Redesigning a minibinder against an archaeal DUF5678 protein

The binder covers a largely hydrophobic surface of the target, a DUF5678 domain-containing protein from Archaea. Two helices and the strands between them form most of this surface, with charged side chains around its rim. The binder has 90 residues in three helices, and the third makes most of the contact. All structures and binding outcomes here come from computation, not measurement.

Target sequence: MASASMAMDAHRWLIDHPKEASEYQGRWVAVSGTGIELAAGSLSEIIKEKGAKNFLITKIPLLKEIEEVLY

Starting binder sequence: MSSSSSKKEIIRVAKREYKAIFEKFIKKIKKKDEESPEELEKILRQFERLMENFLVVFSEEDDDEEFYIYQSEAIKFVFFAKNLYLKAKR

Folding the sequences together gives this model.
């Protein structure tokens, strides 16, 4: 599991770099304070990666989902 | 009751708060001529603070796949708000 400090730093990186994050849309990622460290196609896959649980694990939403909220 | 069950209740309440703030944000984005950029930024920071509190509560305690799914849903709202803000700012 990520420490609170790591999780907060990773969250900040993620929202400040939407273009880079969008390259992983629809995928699960492990994020650090400096960027995306790992990526996988499913939650089951990414939590099995060595060291992944030291980072913020989340799924990057599809851009289509963002546009649907407006309409 | 187990700690997992208690965390699910906390997550459910947090998701309801995120949804309420997100809907408020959407209403203001749709009426951006009536709201200053500073007001929209204040709401975006409310999302960021709620996410920080959520991460602090859950970052060290849970290895449950269901927790990661709930966390990803909360982060989705922050992503949506940020992207909509950037589009409206243009």
């Amino acid at each position: 599991m990520a420490s609170a400090s790591m999780a907060m730093d990773a969250h900040r990186w993620l929202i400040d770099h939407p273009k880079e994050a969008s390259e992983y849309q629809g995928r699960w990622v492990a994020v650090s304070g400096t960027g995306i460290e790992l990526a996988a196609g499913s939650l089951s896959e990414i939590i099995k990666e060595k060291g992944a649980k030291n980072f913020l694990i989340t799924k990057i939403p599809l851009l289509k989902e963002i546009e649907e909220v407006l309409y | 009751m187990s700690s997992s069950s208690s965390k699910k209740e906390i997550i459910r309440v947090a998701k309801r708060e995120y949804k309420a703030i997100f809907e408020k944000f959407i209403k203001k984005i749709k009426k951006k001529d009536e709201e200053s950029p500073e007001e929209l930024e204040k709401i975006l920071r409310q999302f960021e603070r709620l996410m920080e509190n959520f991460l602090v509560v859950f970052s060290e305690e849970d290895d449950d796949e269901e927790f990661y799914i709930y966390q990803s849903e909360a982060i989705k709202f922050v992503f949506f708000a940020k992207n909509l803000y950037l589009k409206a700012k243009r």

Each trial swaps binder residues in the working design, the best so far, and is compared with it.

Trial 1. Val56 to Gln, Lys76 to Gln and Phe80 to Lys. Val56, in helix 2, grazes target Ala4. In helix 3, Lys76 touches target Pro61 and pairs with target Glu65, while Phe80 covers both, plus Ile66 and Val69. Together the swaps are predicted to stabilize the complex, and they enter the working design. Gln56 stays peripheral, Gln76 trades the salt bridge for contact with target Lys59, and Lys80 keeps the ring's partners except Val69. Binder Ser72 gains hydrogen bonds to target Thr58 and the Lys59 backbone, so a better seating against the strand may explain the gain.

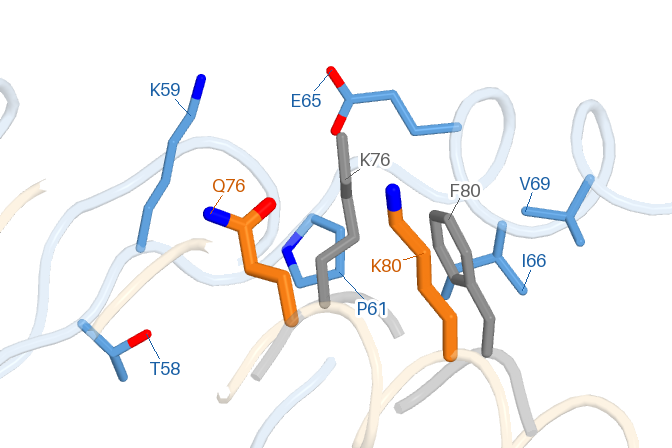
Phe80 to Lys and Lys76 to Gln near target Lys59, Pro61, Glu65 and Ile66, with old side chains gray, new ones orange and target residues blue. In every panel, a dashed line is a polar contact in that particular model; some don't hold up in repeat predictions, and the text doesn't count them.

Trial 2. Ser59 to Trp and Lys80 to Trp. Ser59, in the loop after helix 2, touches target Met1, and Lys80 lies along target Pro61, Glu65 and Ile66. This variant is less likely to bind, by the model. Trp59 spreads over target Ala2, Ser3, Ala4, Ala7 and Leu56, but Trp80 retains only Ile66, and binder Ser72 loses its hydrogen bonds. The added bulk may shift helix 3 off the strand.

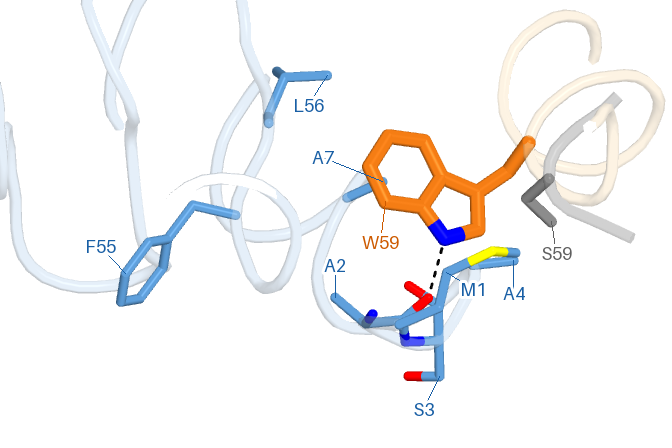
Ser59 to Trp beside target Met1 through Ala4, Ala7 and Leu56.

Trial 3. Ile75 to Trp and Gln76 to Pro. Midway along helix 3, Ile75 sits against target His11, Leu56 and Thr58, and Gln76 against target Lys59 and Pro61. The pair is predicted to destabilize the complex severely. No reliable bound arrangement emerges, so new contacts cannot be read. Tryptophan may be too big for this site, and proline, lacking a backbone amide hydrogen, may disrupt the helix.

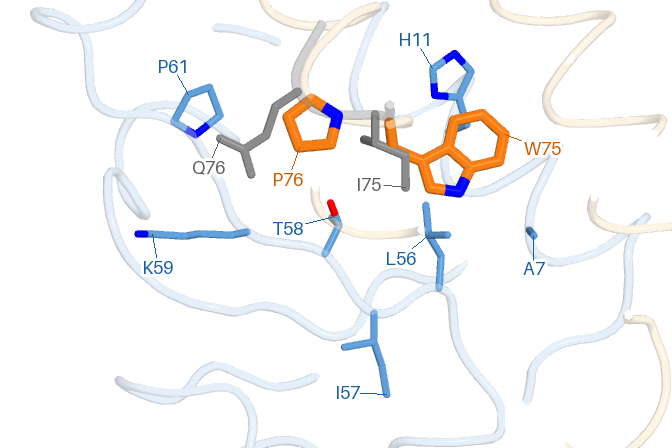
Ile75 to Trp and Gln76 to Pro, with target His11, Leu56, Thr58, Lys59 and Pro61.

Trial 4. Ile75 to Val and Leu84 to Val. Ile75 again starts against target His11, Leu56 and Thr58, while Leu84, late in helix 3, meets target Ile66, Val69 and Leu70. By the model, the result is much more likely to bind, and it becomes the working design. Val75 keeps Leu56 and Thr58, and Val84 keeps only Leu70. Binder Leu55 now reaches target Ala7, Met8 and His11, suggesting that a smaller residue at 75 lets helix 2 settle closer, though neither swap is tested alone.

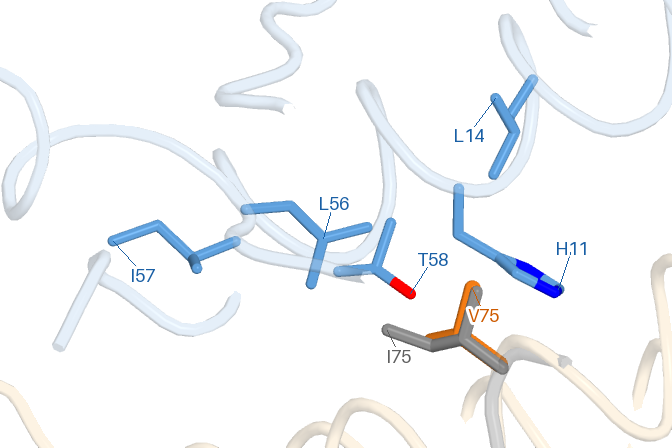
Ile75 to Val among target His11, Leu14, Leu56 and Thr58.

Trial 5. Leu55 to Phe and Val84 to Leu. Leu55, in helix 2, rests on target Ala7, Met8 and His11, and Val84 on target Leu70. The combination is predicted to stabilize the complex, and both swaps are carried forward. Phe55 additionally reaches target Ala4 and Leu56, while the restored Leu84 regains target Ile66. Both probably bury more nonpolar surface, with the ring spanning the target's first helix and a strand.

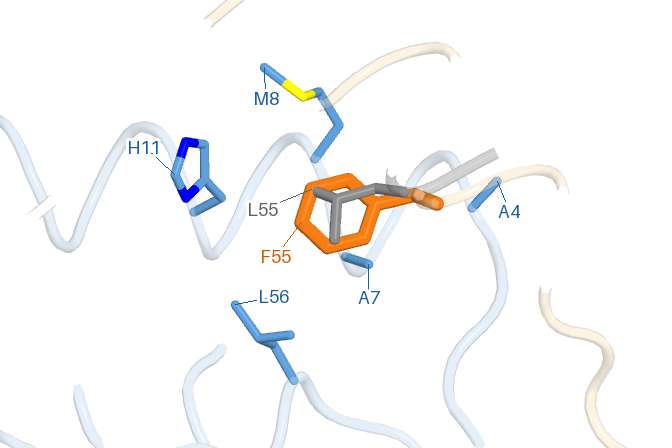
Leu55 to Phe against target Ala4, Ala7, Met8, His11 and Leu56.

Trial 6. Asp63 to Pro, Ile69 to Glu and Lys82 to Ser. Loop residue Asp63 forms a salt bridge with target Lys53. In helix 3, Ile69 touches target Leu43, and Lys82 crosses target Ile15 to pair with Asp16. The model rates this variant far less likely to bind. Pro63 meets target Met1 instead, Ser82 keeps only Ile15, and Glu69 lies against target Trp28 and Leu43. Losing salt bridges and placing a charge on hydrophobic surface could each contribute.

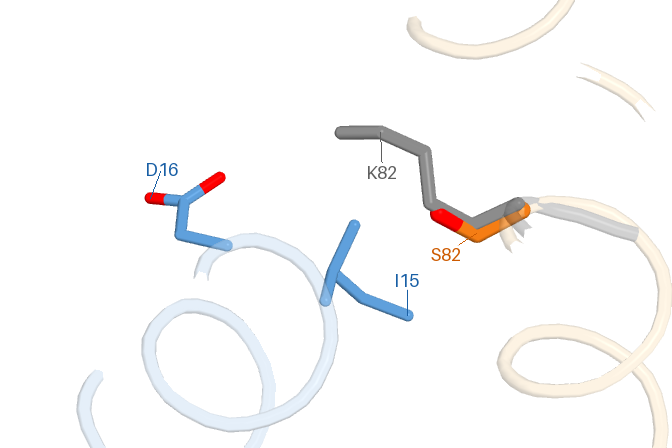
Lys82 to Ser beside target Ile15 and Asp16.

Trial 7. Ser6 to Glu and Lys82 to Ser. Ser6, in helix 1, has no lasting target contact, whereas Lys82 engages target Ile15 and Asp16. A large destabilization of the complex is predicted. Glu6 also stays clear of the target, Ser82 cannot replace the charge pair with Asp16, and binder Glu52 loses its salt bridge to target Arg12. Position 82 is the likelier cause, although an indirect effect of Glu6 remains possible.

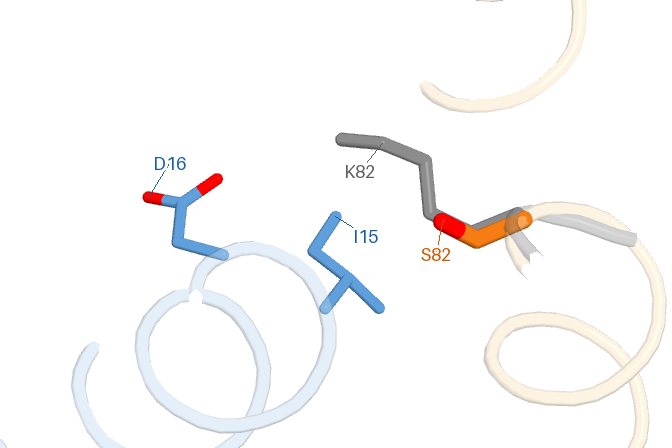
Lys82 to Ser, shown with target Ile15 and Asp16.

Trial 8. Glu48 to Gly, Asp63 to Phe and Glu65 to Asp. Glu48, in helix 2, brushes target Met8 and Arg12, and Asp63 pairs with target Lys53. Binder Glu65, early in helix 3, lies along target Leu43 and Ile47 and hydrogen-bonds to Ser44. These swaps are predicted to destabilize the complex greatly. Gly48 loses touch, Phe63 leaves Lys53 for target Met1, and the shorter Asp65 reaches only Leu43. Lost polar contacts probably matter, and glycine may also loosen helix 2.

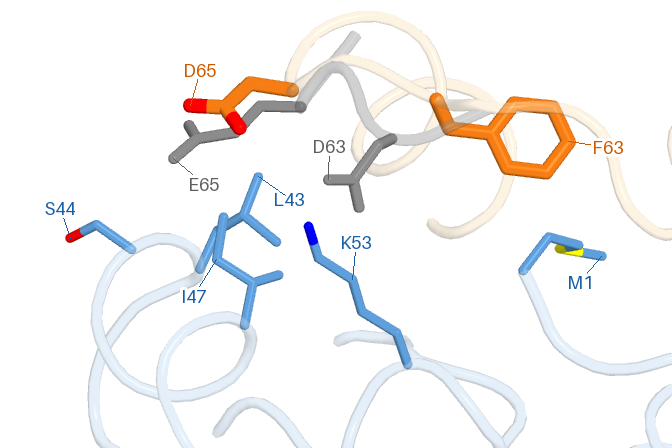
Binder Glu65 to Asp and Asp63 to Phe, with target Met1, Leu43, Ser44, Ile47 and Lys53.

Trial 9. Ile69 to Glu and Val78 to Ala. Both sit in helix 3, Ile69 against target Leu43 and Val78 against target His11 and Ile15. Binding becomes much less likely, by the model. Glu69 still meets Leu43, but Ala78 hardly reaches its partners. As in trial 6, a carboxylate may suit the leucine poorly, and alanine probably leaves a gap.

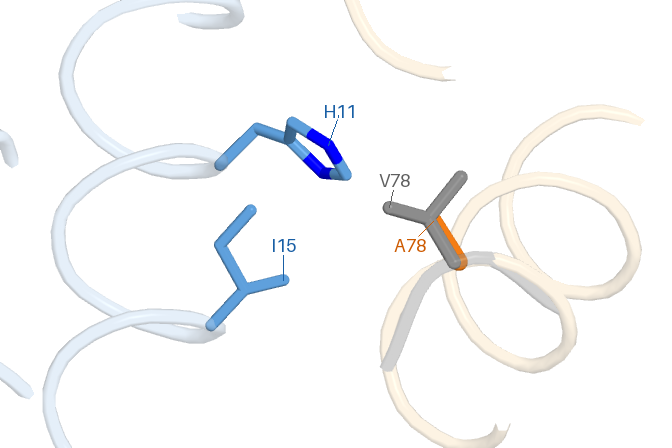
Val78 to Ala opposite target His11 and Ile15.

Trial 10. Pro37 to Leu, Ser59 to Ala and Asn83 to Val. Pro37, in helix 2, is away from the target, Ser59 skims target Met1, and Asn83, in helix 3, touches target Ile66. The set is predicted to destabilize the complex. Leu37 remains distant, Val83 keeps Ile66, and Ala59 meets target Ser3 and Ala4. The loop's contacts rearrange and the salt bridge to target Arg12 disappears, but no single cause stands out.

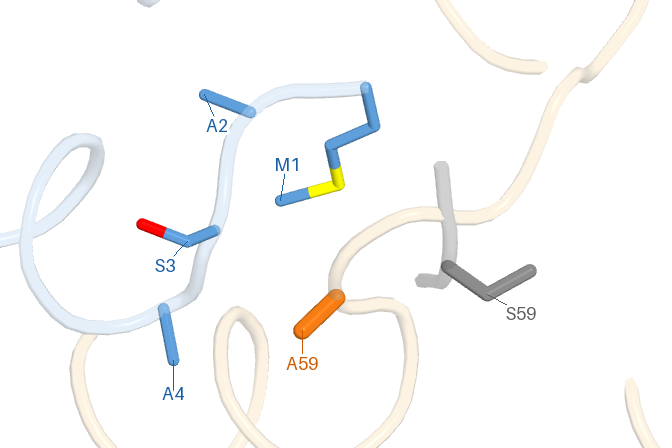
Ser59 to Ala near target Met1, Ala2, Ser3 and Ala4.

Trial 11. Glu48 to Tyr, Glu60 to Gln and Tyr68 to Met. Glu48 lightly touches target Met8 and Arg12, and loop residue Glu60 shares a backbone hydrogen bond with target Met1. Tyr68, in helix 3, hydrogen-bonds to the Met1 backbone and contacts target Leu43, Ile47 and Ile57. By the model, this design is far less likely to bind. Tyr48 finds target Ile15 and Met68 keeps the aliphatic partners, but both hydrogen bonds vanish. A looser hold on the target's N-terminus may be responsible.

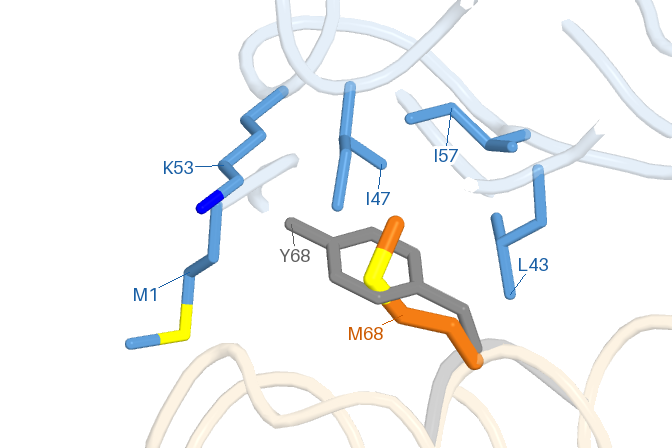
Tyr68 to Met among target Met1, Leu43, Ile47, Lys53 and Ile57.

Trial 12. Met51 to Leu and Lys87 to Ile. Met51, in helix 2, leans on target His11, and Lys87, near the end of helix 3, pairs with target Glu67. The prediction is a strongly destabilized complex. Leu51 still touches His11, but Ile87 has no partner and the bridge to target Arg12 is gone. Lost charge pairing is plausible, as is a poorer fit of branched leucine.

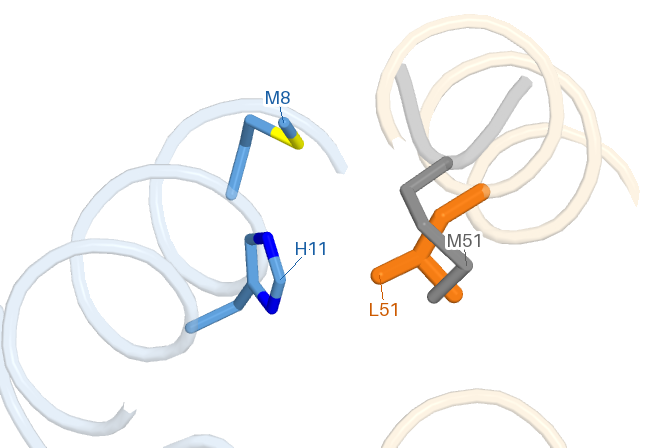
Met51 to Leu beside target Met8 and His11.

Trial 13. Glu52 to Phe and Lys82 to Ser. Glu52, in helix 2, touches target Met8 and pairs with Arg12, much as Lys82 does with target Ile15 and Asp16. The model makes this variant less likely to bind. Phe52 and Ser82 keep the nonpolar contacts but form neither salt bridge, which probably costs stability. The contacts do not explain why the penalty is milder than in trial 7.

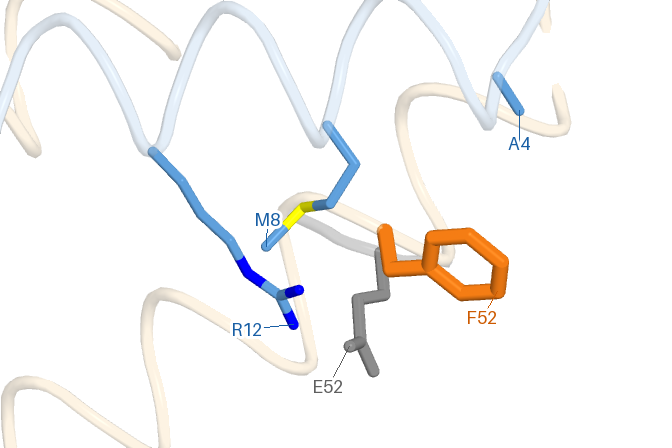
Glu52 to Phe near target Ala4, Met8 and Arg12.

Trial 14. Phe58 to Val and Phe67 to Ile. Phe58, in the loop, and Phe67, in helix 3, both contact target Met1. Replacing them is predicted to destabilize the complex substantially. Val58 and Ile67 still touch Met1, though binder Gln71 no longer does. This small change hardly explains the outcome; the rings may enclose methionine better or support the binder's own fold.

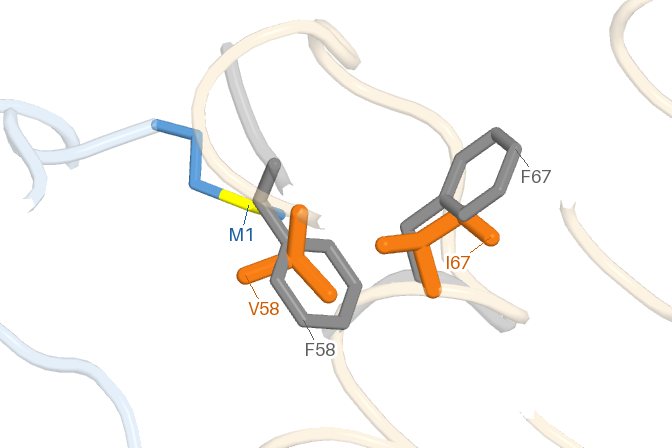
Phe58 to Val and Phe67 to Ile around target Met1.

Trial 15. Glu60 to Met, Gln76 to Asn and Lys80 to Ala. Glu60 bonds through its backbone to target Met1, Gln76 meets target Lys59 and Pro61, and Lys80 meets target Pro61, Glu65 and Ile66. The variant is much less likely to bind, by the model. Met60 disengages, Asn76 keeps only Pro61, and Ala80 only Ile66. The shorter helix residues probably lack reach, and the loop change may add to the loss.

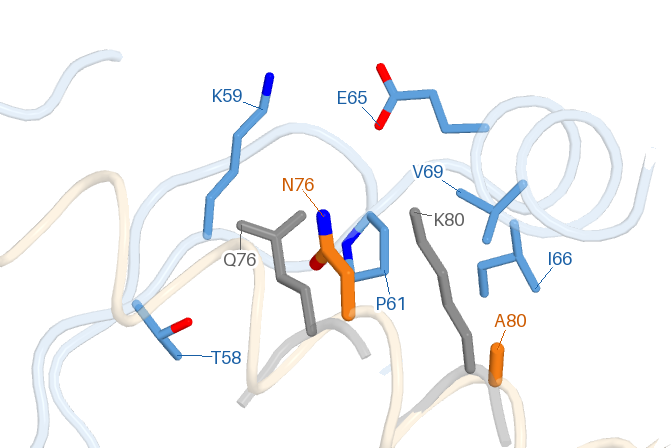
Gln76 to Asn and Lys80 to Ala facing target Lys59, Pro61, Glu65 and Ile66.

Trial 16. Met51 to Tyr, Glu60 to Gly and Asp63 to Asn. Their original partners are target His11, the Met1 backbone and Lys53, respectively. The swaps are predicted to destabilize the complex sharply. Tyr51 stays on His11 while binder Phe55 loses it, and Gly60 and Asn63 only graze Met1. Crowding at His11, a more flexible loop and the missing charge opposite Lys53 are all possible causes.

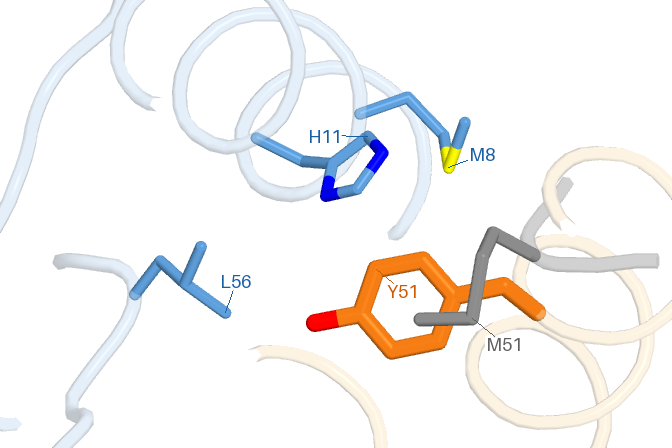
Met51 to Tyr beside target Met8, His11 and Leu56.

The best design is that of trial 5, carrying Phe55, Gln56, Val75, Gln76 and Lys80. It has a confidently modelled interface and is predicted to be far more likely to bind than the start.

Final binder sequence: MSSSSSKKEIIRVAKREYKAIFEKFIKKIKKKDEESPEELEKILRQFERLMENFFQVFSEEDDDEEFYIYQSEAVQFVFKAKNLYLKAKR

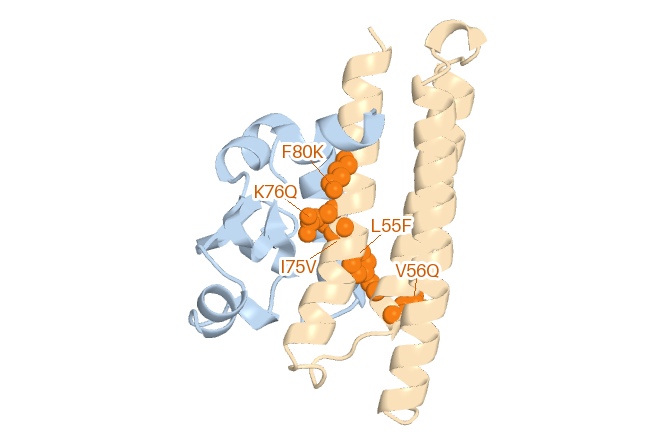
The whole final complex, with the target pale blue, the binder pale orange and side chains that differ from the start as orange spheres.

The predictions favor a closely fitted hydrophobic center: a small branched residue at binder position 75 against target Leu56 and Thr58, an aromatic ring at 55 over the target's first helix, and nonpolar residues at 51, 69, 78 and 84. Binder Phe79, never varied, spans target Leu14, Ala21, Ile60 and Pro61. Binder Phe58, Phe67, Tyr68 and the Glu60 backbone hold target Met1, a chain end whose modelled position deserves caution.

Around this center, the predictions favor long polar residues at binder positions 65, 76 and 80, and Ser72 hydrogen-bonded to the strand. They also favor complementary charges, with binder Glu52, Asp63, Lys82 and Lys87 facing target Arg12, Lys53, Asp16 and Glu67, respectively. They disfavor variants that remove these pairs, put tryptophan at 75 or 80, place proline within helix 3, or set an acid at 69. Because every trial combines swaps, each single-position preference remains an inference.